Scientist: The target is a predicted nucleotidyltransferase from Sulfobacillus thermosulfidooxidans.

Target sequence: MLHPVIVQHLDALRALCEQEQISQCVIFGSATRTDFRAGISDVDIIVTFEPDQVVTAFRLSRLAQTISQIVGHSVDLHTWSEIHPKIQSIIKRNGVTIFERRAG

Starting nanobody binder, numbered sequentially: QVKLQQSGGGLVQPGGSLRLSCAASESVRYILYMGWYRQAPGNQRELVATIARDGTPLYADSVKGRFTISRDNAKNTVYLQMNNLEPGDTAVYYCNLKQLDLGLRKYHYWGQGTQVTVSS

All structures and binding outcomes here are computed, not measured.

The first variant is Asp54→Asn/Leu58→Asn, in the binder's CDR2. Asp54 hydrogen-bonds to target Ser81 and lies against Glu82, while Leu58 meets target Ala57. Should it keep, gain or lose binding?

Colleague: It is likely to gain, and becomes the parent sequence. Both asparagines keep those contacts, though binder Tyr33 and Leu104 lose hydrogen bonds. Removing a negative charge beside target Glu82 may help, but neither edit is tested alone.

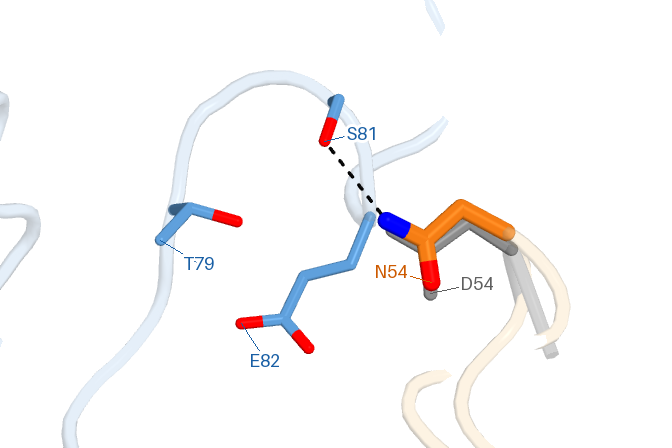
Asp54→Asn beside target Ser81 and Glu82, with the old side chain gray, the new one orange and target residues blue. In every panel, a dashed line is a polar contact in that particular model; only those that persist from model to model count as bonds in the text.

Scientist: Tyr30, in CDR1, rests on target His84 and Ile87. Would Tyr30→Val leave binding unaffected?

Colleague: No, predicted binding drops sharply. Valine reaches the same residues, but probably covers them less well than a broad aromatic ring.

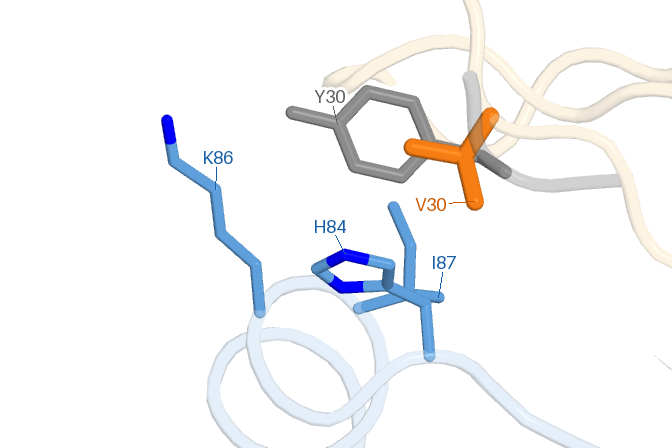
Tyr30→Val with target His84, Lys86 and Ile87.

Scientist: Leu104, in CDR3, nestles among target Phe28, Ile87, Ile90 and Ile91. Does Leu104→Ile gain or lose affinity?

Colleague: Neither; predicted affinity is about the same, so the parent stays. Isoleucine misses target Ile91, and a backbone hydrogen bond to target Arg33 shifts from binder Gly103 to position 104. This greasy patch apparently accepts either isomer.

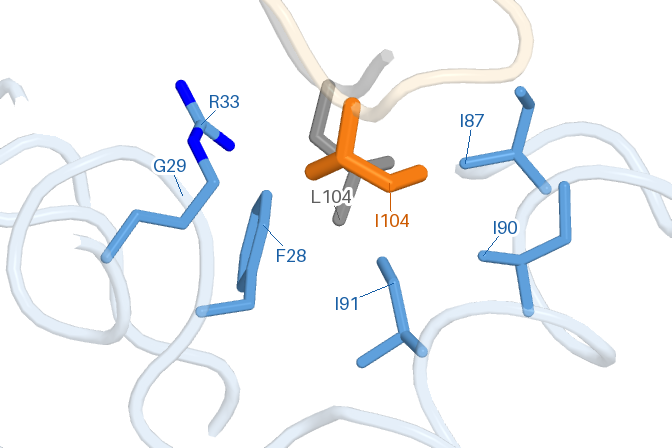
Leu104→Ile with target Phe28, Ile87, Ile90 and Ile91.

Scientist: Would Tyr30→Asn, replacing the ring on target His84 and Ile87, change binding?

Colleague: Yes, it is predicted to weaken. Asparagine keeps both neighbors and binder Tyr33 gains hydrogen bonds, but binder Asn58 and Gly103 lose contacts. A small amide seems a poor substitute for the ring.

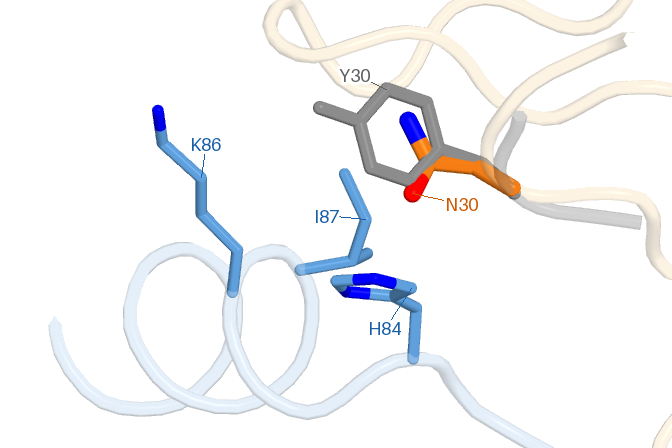
Tyr30→Asn with target His84, Lys86 and Ile87.

Scientist: True or false: Leu104→Tyr, where leucine sits on the target's Phe28 and isoleucines, would cost binding.

Colleague: True, as predicted. Tyrosine keeps those contacts and adds target Gly29, but binder Gly103 loses its hydrogen bond and Lys106 its packing on target Asp44. The extra bulk may displace the loop.

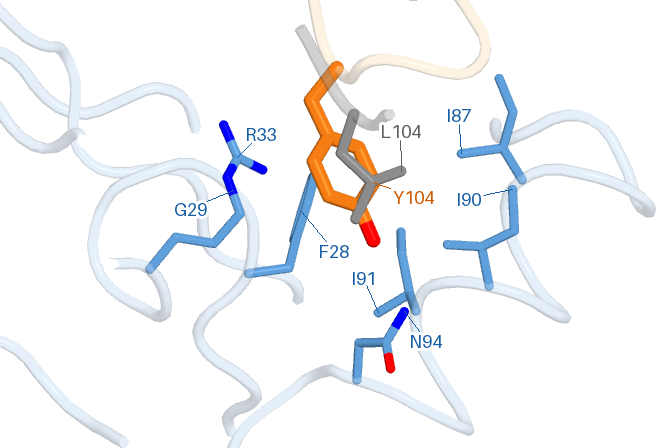
Leu104→Tyr with target Phe28, Gly29, Ile90 and Ile91.

Scientist: Arg53 lies along target Glu82, Ile83 and His84, and Lys98 forms a salt bridge with target Asp76. What is expected of Arg53→Asp/Lys98→His?

Colleague: It is likely to lose binding. Aspartate only grazes the target, histidine makes no lasting contact, and binder Asn54 loses its hydrogen bond. Both edits remove positive charge near target acids, so either could be responsible.

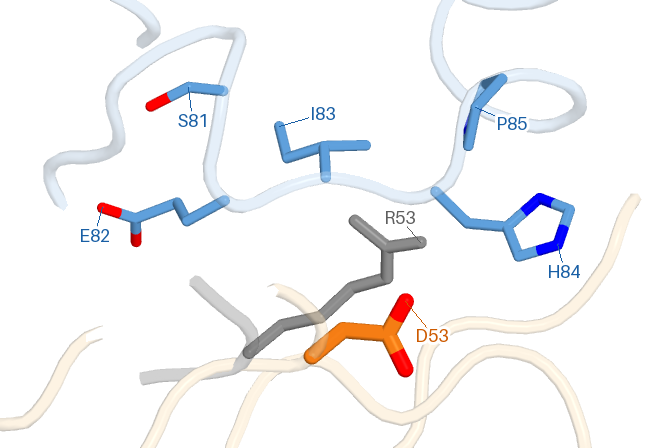
Arg53→Asp with target Glu82, Ile83 and His84.

Scientist: Would Arg53→Thr/Leu104→Met, changing the residues on target Glu82 to His84 and on the Phe28 patch, leave binding unaffected?

Colleague: No, predicted binding falls steeply. The binder cannot be placed reliably, so contacts offer no explanation.

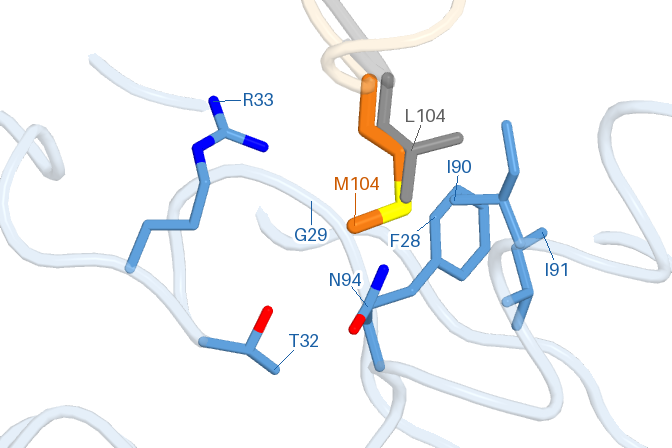
Leu104→Met with target Phe28, Ile90 and Ile91.

Scientist: In CDR3, Asp101 brushes target Ile87, and Gly103's backbone hydrogen-bonds to target Arg33. Does Asp101→Gln/Gly103→Arg gain or lose affinity?

Colleague: It loses predicted affinity. Glutamine still only brushes Ile87, and the hydrogen bond disappears. Added positive charge near target Arg33 may be unwelcome, though the edits are not separated.

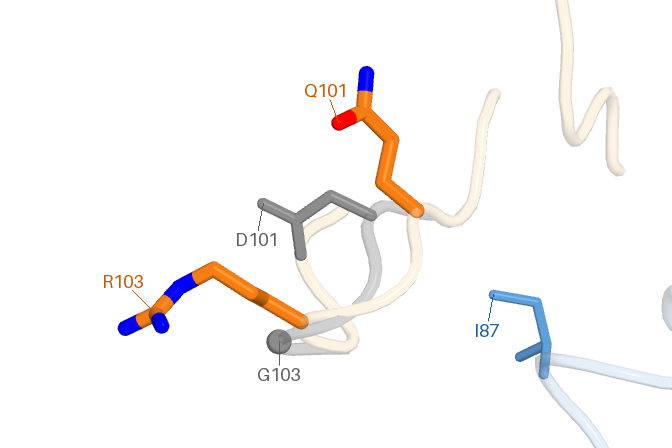
Asp101→Gln and Gly103→Arg with target Ile87.

Scientist: Binder Arg29 has no stable contact, while Gly103 has that backbone bond to target Arg33. Would Arg29→Pro/Gly103→Asp bind any differently?

Colleague: Essentially no differently in the model, and the parent stays. Proline makes no steady contact either, and aspartate keeps the bond, so glycine appears dispensable there.

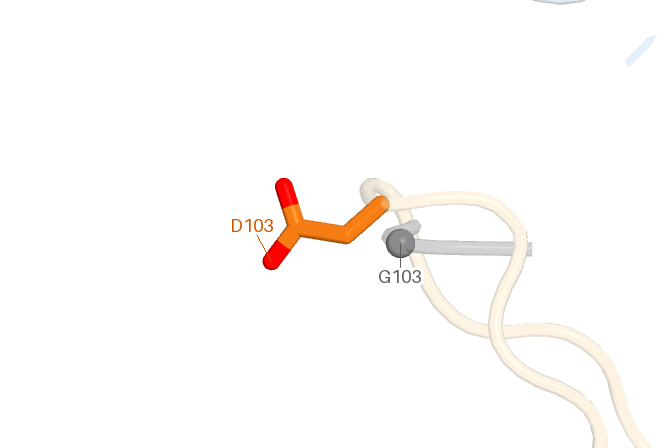
Gly103→Asp, with no target residue close enough to be drawn.

Scientist: Ala52 skims target Glu82, and Leu104 fills the Phe28 patch. True or false: Ala52→Ile/Leu104→Ile would cost binding.

Colleague: True, the prediction is weaker. Ile52 presses on target Glu82, Ile104 misses target Ile91, and binder Asn54 comes off target Ser81. Since Leu104→Ile alone is neutral, crowding at position 52 is the likelier cause.

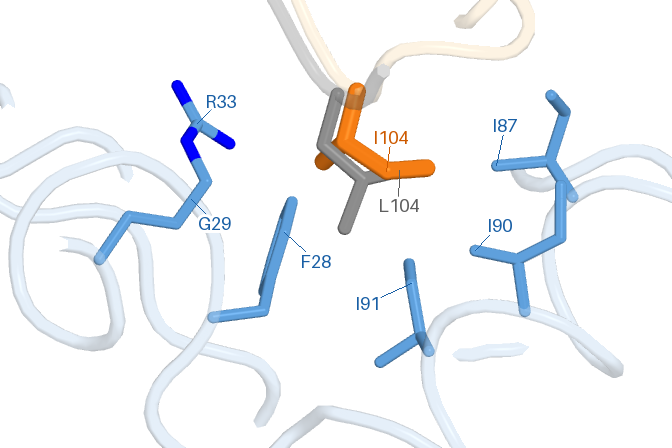
Leu104→Ile with target Phe28, Ile87, Ile90 and Ile91.

Scientist: Gln99 makes no steady contact, unlike Leu104 on the hydrophobic patch. Should Gln99→Glu/Leu104→Gly keep, gain or lose binding?

Colleague: It is likely to lose a great deal. Glu99 stays unengaged, and glycine takes over the backbone bond to target Arg33 but leaves the patch bare. That probably dominates, though Glu99 may contribute.

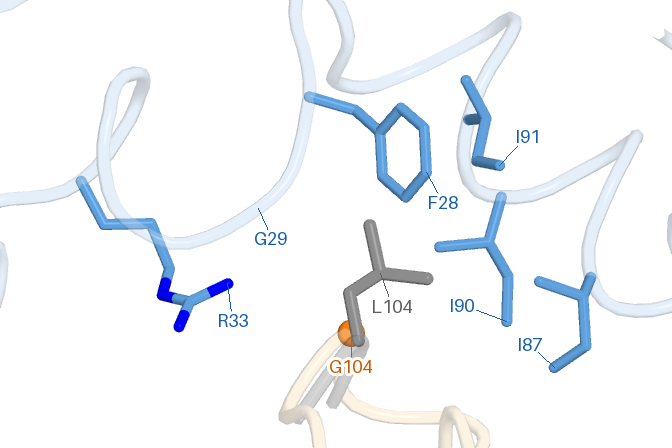
Leu104→Gly with target Phe28, Ile87, Ile90 and Ile91.

Scientist: Tyr33, in CDR1, now hardly reaches target Asp76. Would Tyr33→Arg leave binding unaffected?

Colleague: No, predicted binding rises, and this becomes the parent sequence. The arginine forms salt bridges with target Asp76 and Glu82 and hydrogen-bonds to His78. A long, positive side chain seems well matched to this acidic surface.

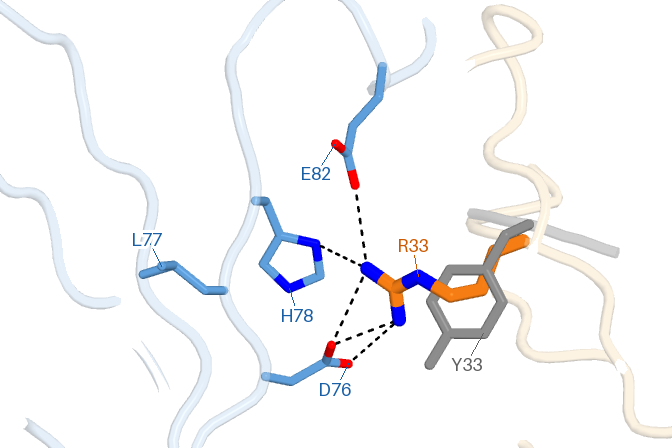
Tyr33→Arg with target Asp76, His78 and Glu82.

Scientist: Binder Arg33 holds those acids, and Leu102 lies on target Lys86 and Ile90. Does Arg33→Leu/Leu102→Thr gain or lose affinity?

Colleague: It is expected to lose affinity. Leu33 has no lasting contact, and threonine keeps only target Ile90. The missing salt bridges plausibly matter, as may the reduced packing.

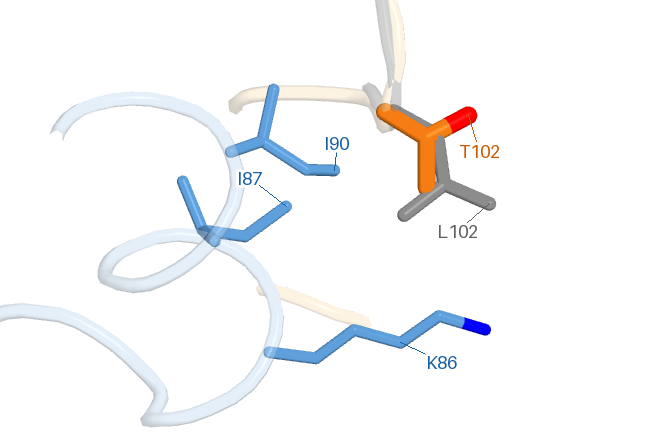
Leu102→Thr with target Lys86, Ile87 and Ile90.

Scientist: In CDR2, Thr56 has no steady partner and Pro57 grazes target Ala57. Would Thr56→Arg/Pro57→Leu bind any differently?

Colleague: Yes, more strongly in the prediction, making it the parent sequence. Arg56 lies against target Ala57 and Leu60, hydrogen-bonds to Thr79 and pairs with Glu82. Binder Leu57 remains peripheral, so arginine is the likelier contributor, though it is not isolated.

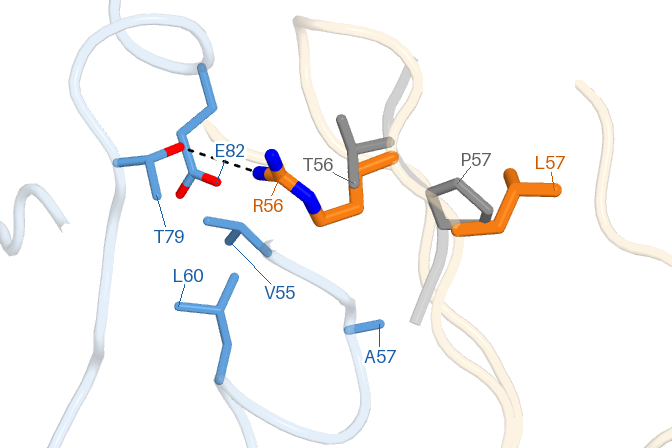
Thr56→Arg and Pro57→Leu with target Ala57, Leu60, Thr79 and Glu82.

Scientist: Asn54 hydrogen-bonds to target Ser81, and Arg56 engages target Thr79 and Glu82. True or false: Asn54→Ile/Arg56→Met would cost binding.

Colleague: True, predicted binding falls. Isoleucine still touches target Ser81 and Glu82, and methionine target Ala57, but their nonpolar side chains cannot make the old bonds. New hydrogen bonds from binder Arg53 to the target backbone apparently fail to compensate.

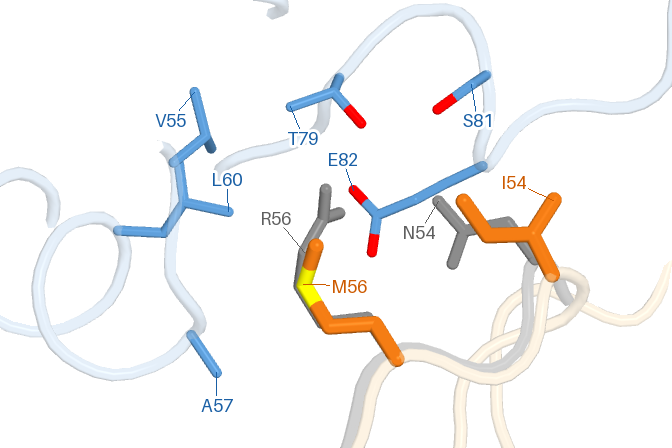
Asn54→Ile and Arg56→Met with target Thr79, Ser81 and Glu82.

Scientist: In CDR3, Leu100 touches target Phe28 and Ile87, while His108 has no stable contact. What is expected of Leu100→Ile/His108→Thr?

Colleague: It is likely to gain binding, and becomes the parent sequence. Isoleucine keeps only target Ile87, and threonine stays unengaged. Binder Lys106 gains packing on target Asp44, while binder Arg33 loses its bond to His78. These contacts do not clearly explain the gain.

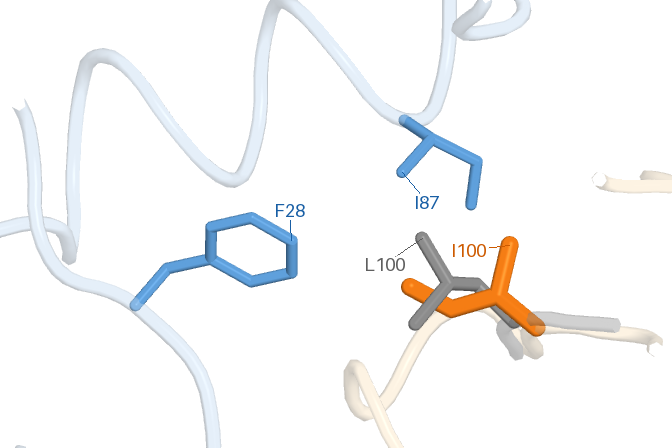
Leu100→Ile with target Phe28 and Ile87.

Scientist: Arg53 runs along target Glu82 to His84, and Arg105 sits near the like-charged target Arg33. Would Arg53→Tyr/Arg105→Lys leave binding unaffected?

Colleague: Yes, essentially, by prediction, so the parent stays. Tyrosine covers the same stretch plus target Pro85, and lysine has no steady contact. Position 53 may need packing surface more than charge.

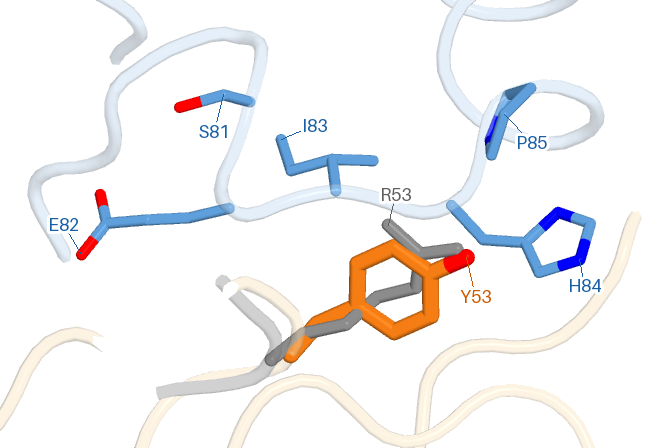
Arg53→Tyr with target Glu82, Ile83, His84 and Pro85.

Scientist: Tyr30 covers target His84, Lys86 and Ile87, and binder Leu57 skims target Ala57. Does Tyr30→Arg/Leu57→Asn gain or lose affinity?

Colleague: Predicted affinity drops sharply. Arginine keeps target His84 and Ile87 but loses Lys86, which may repel it, and Asn57 stays marginal. The earlier replacements point to the missing ring as the main suspect.

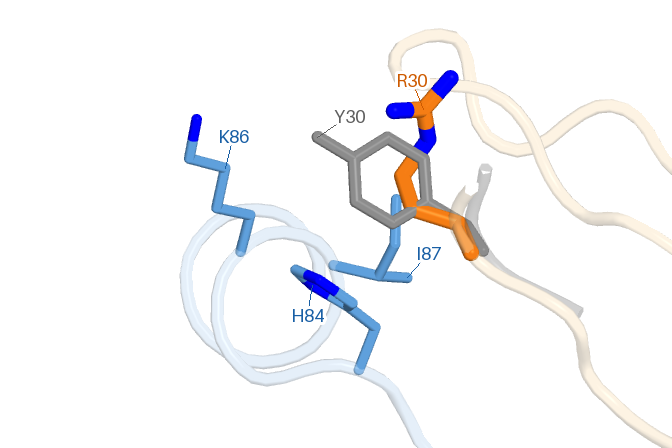
Tyr30→Arg with target His84, Lys86 and Ile87.

Scientist: Leu32, in CDR1, rests on target His78, and Leu104 on target Phe28, Ile90 and Ile91. Would Leu32→Asp/Leu104→Arg bind any differently?

Colleague: Yes, far more weakly in the model, with no trustworthy placement of the binder. Burying charges where leucines sat is presumably costly, but the blame cannot be divided.

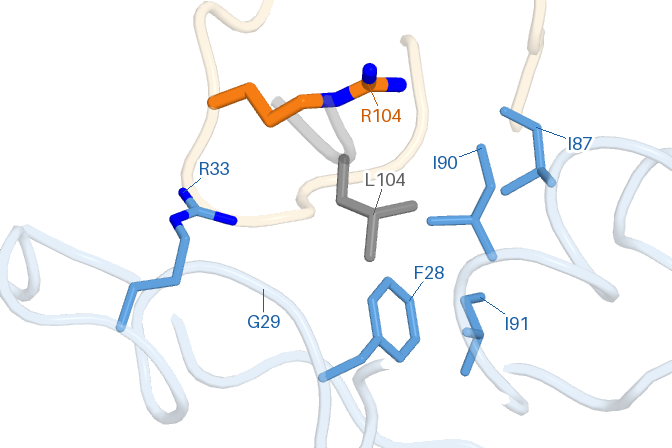
Leu104→Arg, laid onto the parent's pose, with target Phe28, Ile90 and Ile91.

Scientist: Which design is best overall?

Colleague: The one carrying Tyr33→Arg/Asp54→Asn/Thr56→Arg/Pro57→Leu/Leu58→Asn/Leu100→Ile/His108→Thr. It is predicted to bind far better than the start, with a confidently modelled interface.

Final sequence: QVKLQQSGGGLVQPGGSLRLSCAASESVRYILRMGWYRQAPGNQRELVATIARNGRLNYADSVKGRFTISRDNAKNTVYLQMNNLEPGDTAVYYCNLKQIDLGLRKYTYWGQGTQVTVSS

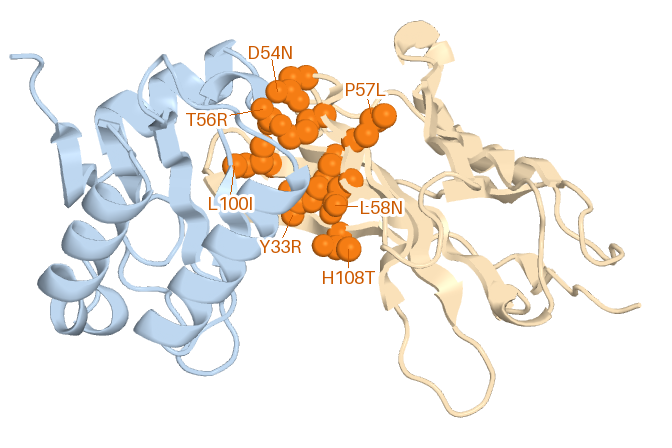
The final complex, with the target pale blue, the binder pale orange and side chains that differ from the start as orange spheres.

Scientist: What does this target want from a binder?

Colleague: The predictions favor positive side chains facing its acids: binder Arg33 at target Asp76, Arg56 at Glu82 and Lys106 at Asp42, Asp44 and Asp76. They also favor a neutral hydrogen-bonding residue at binder position 54, beside target Ser81.

For packing, they favor the binder's Tyr30 over target His84 and Ile87, leucine or isoleucine at 104 on target Phe28 and Ile90, and a large residue, arginine or tyrosine, at 53. Binder Leu32, Ile100 and Leu102 add nonpolar contacts.

They argue against losing the ring at 30, putting glycine, tyrosine or a charge at 104, enlarging Ala52, or stripping positive charge from binder positions 33, 56 and 98, although several of these warnings rest on paired edits.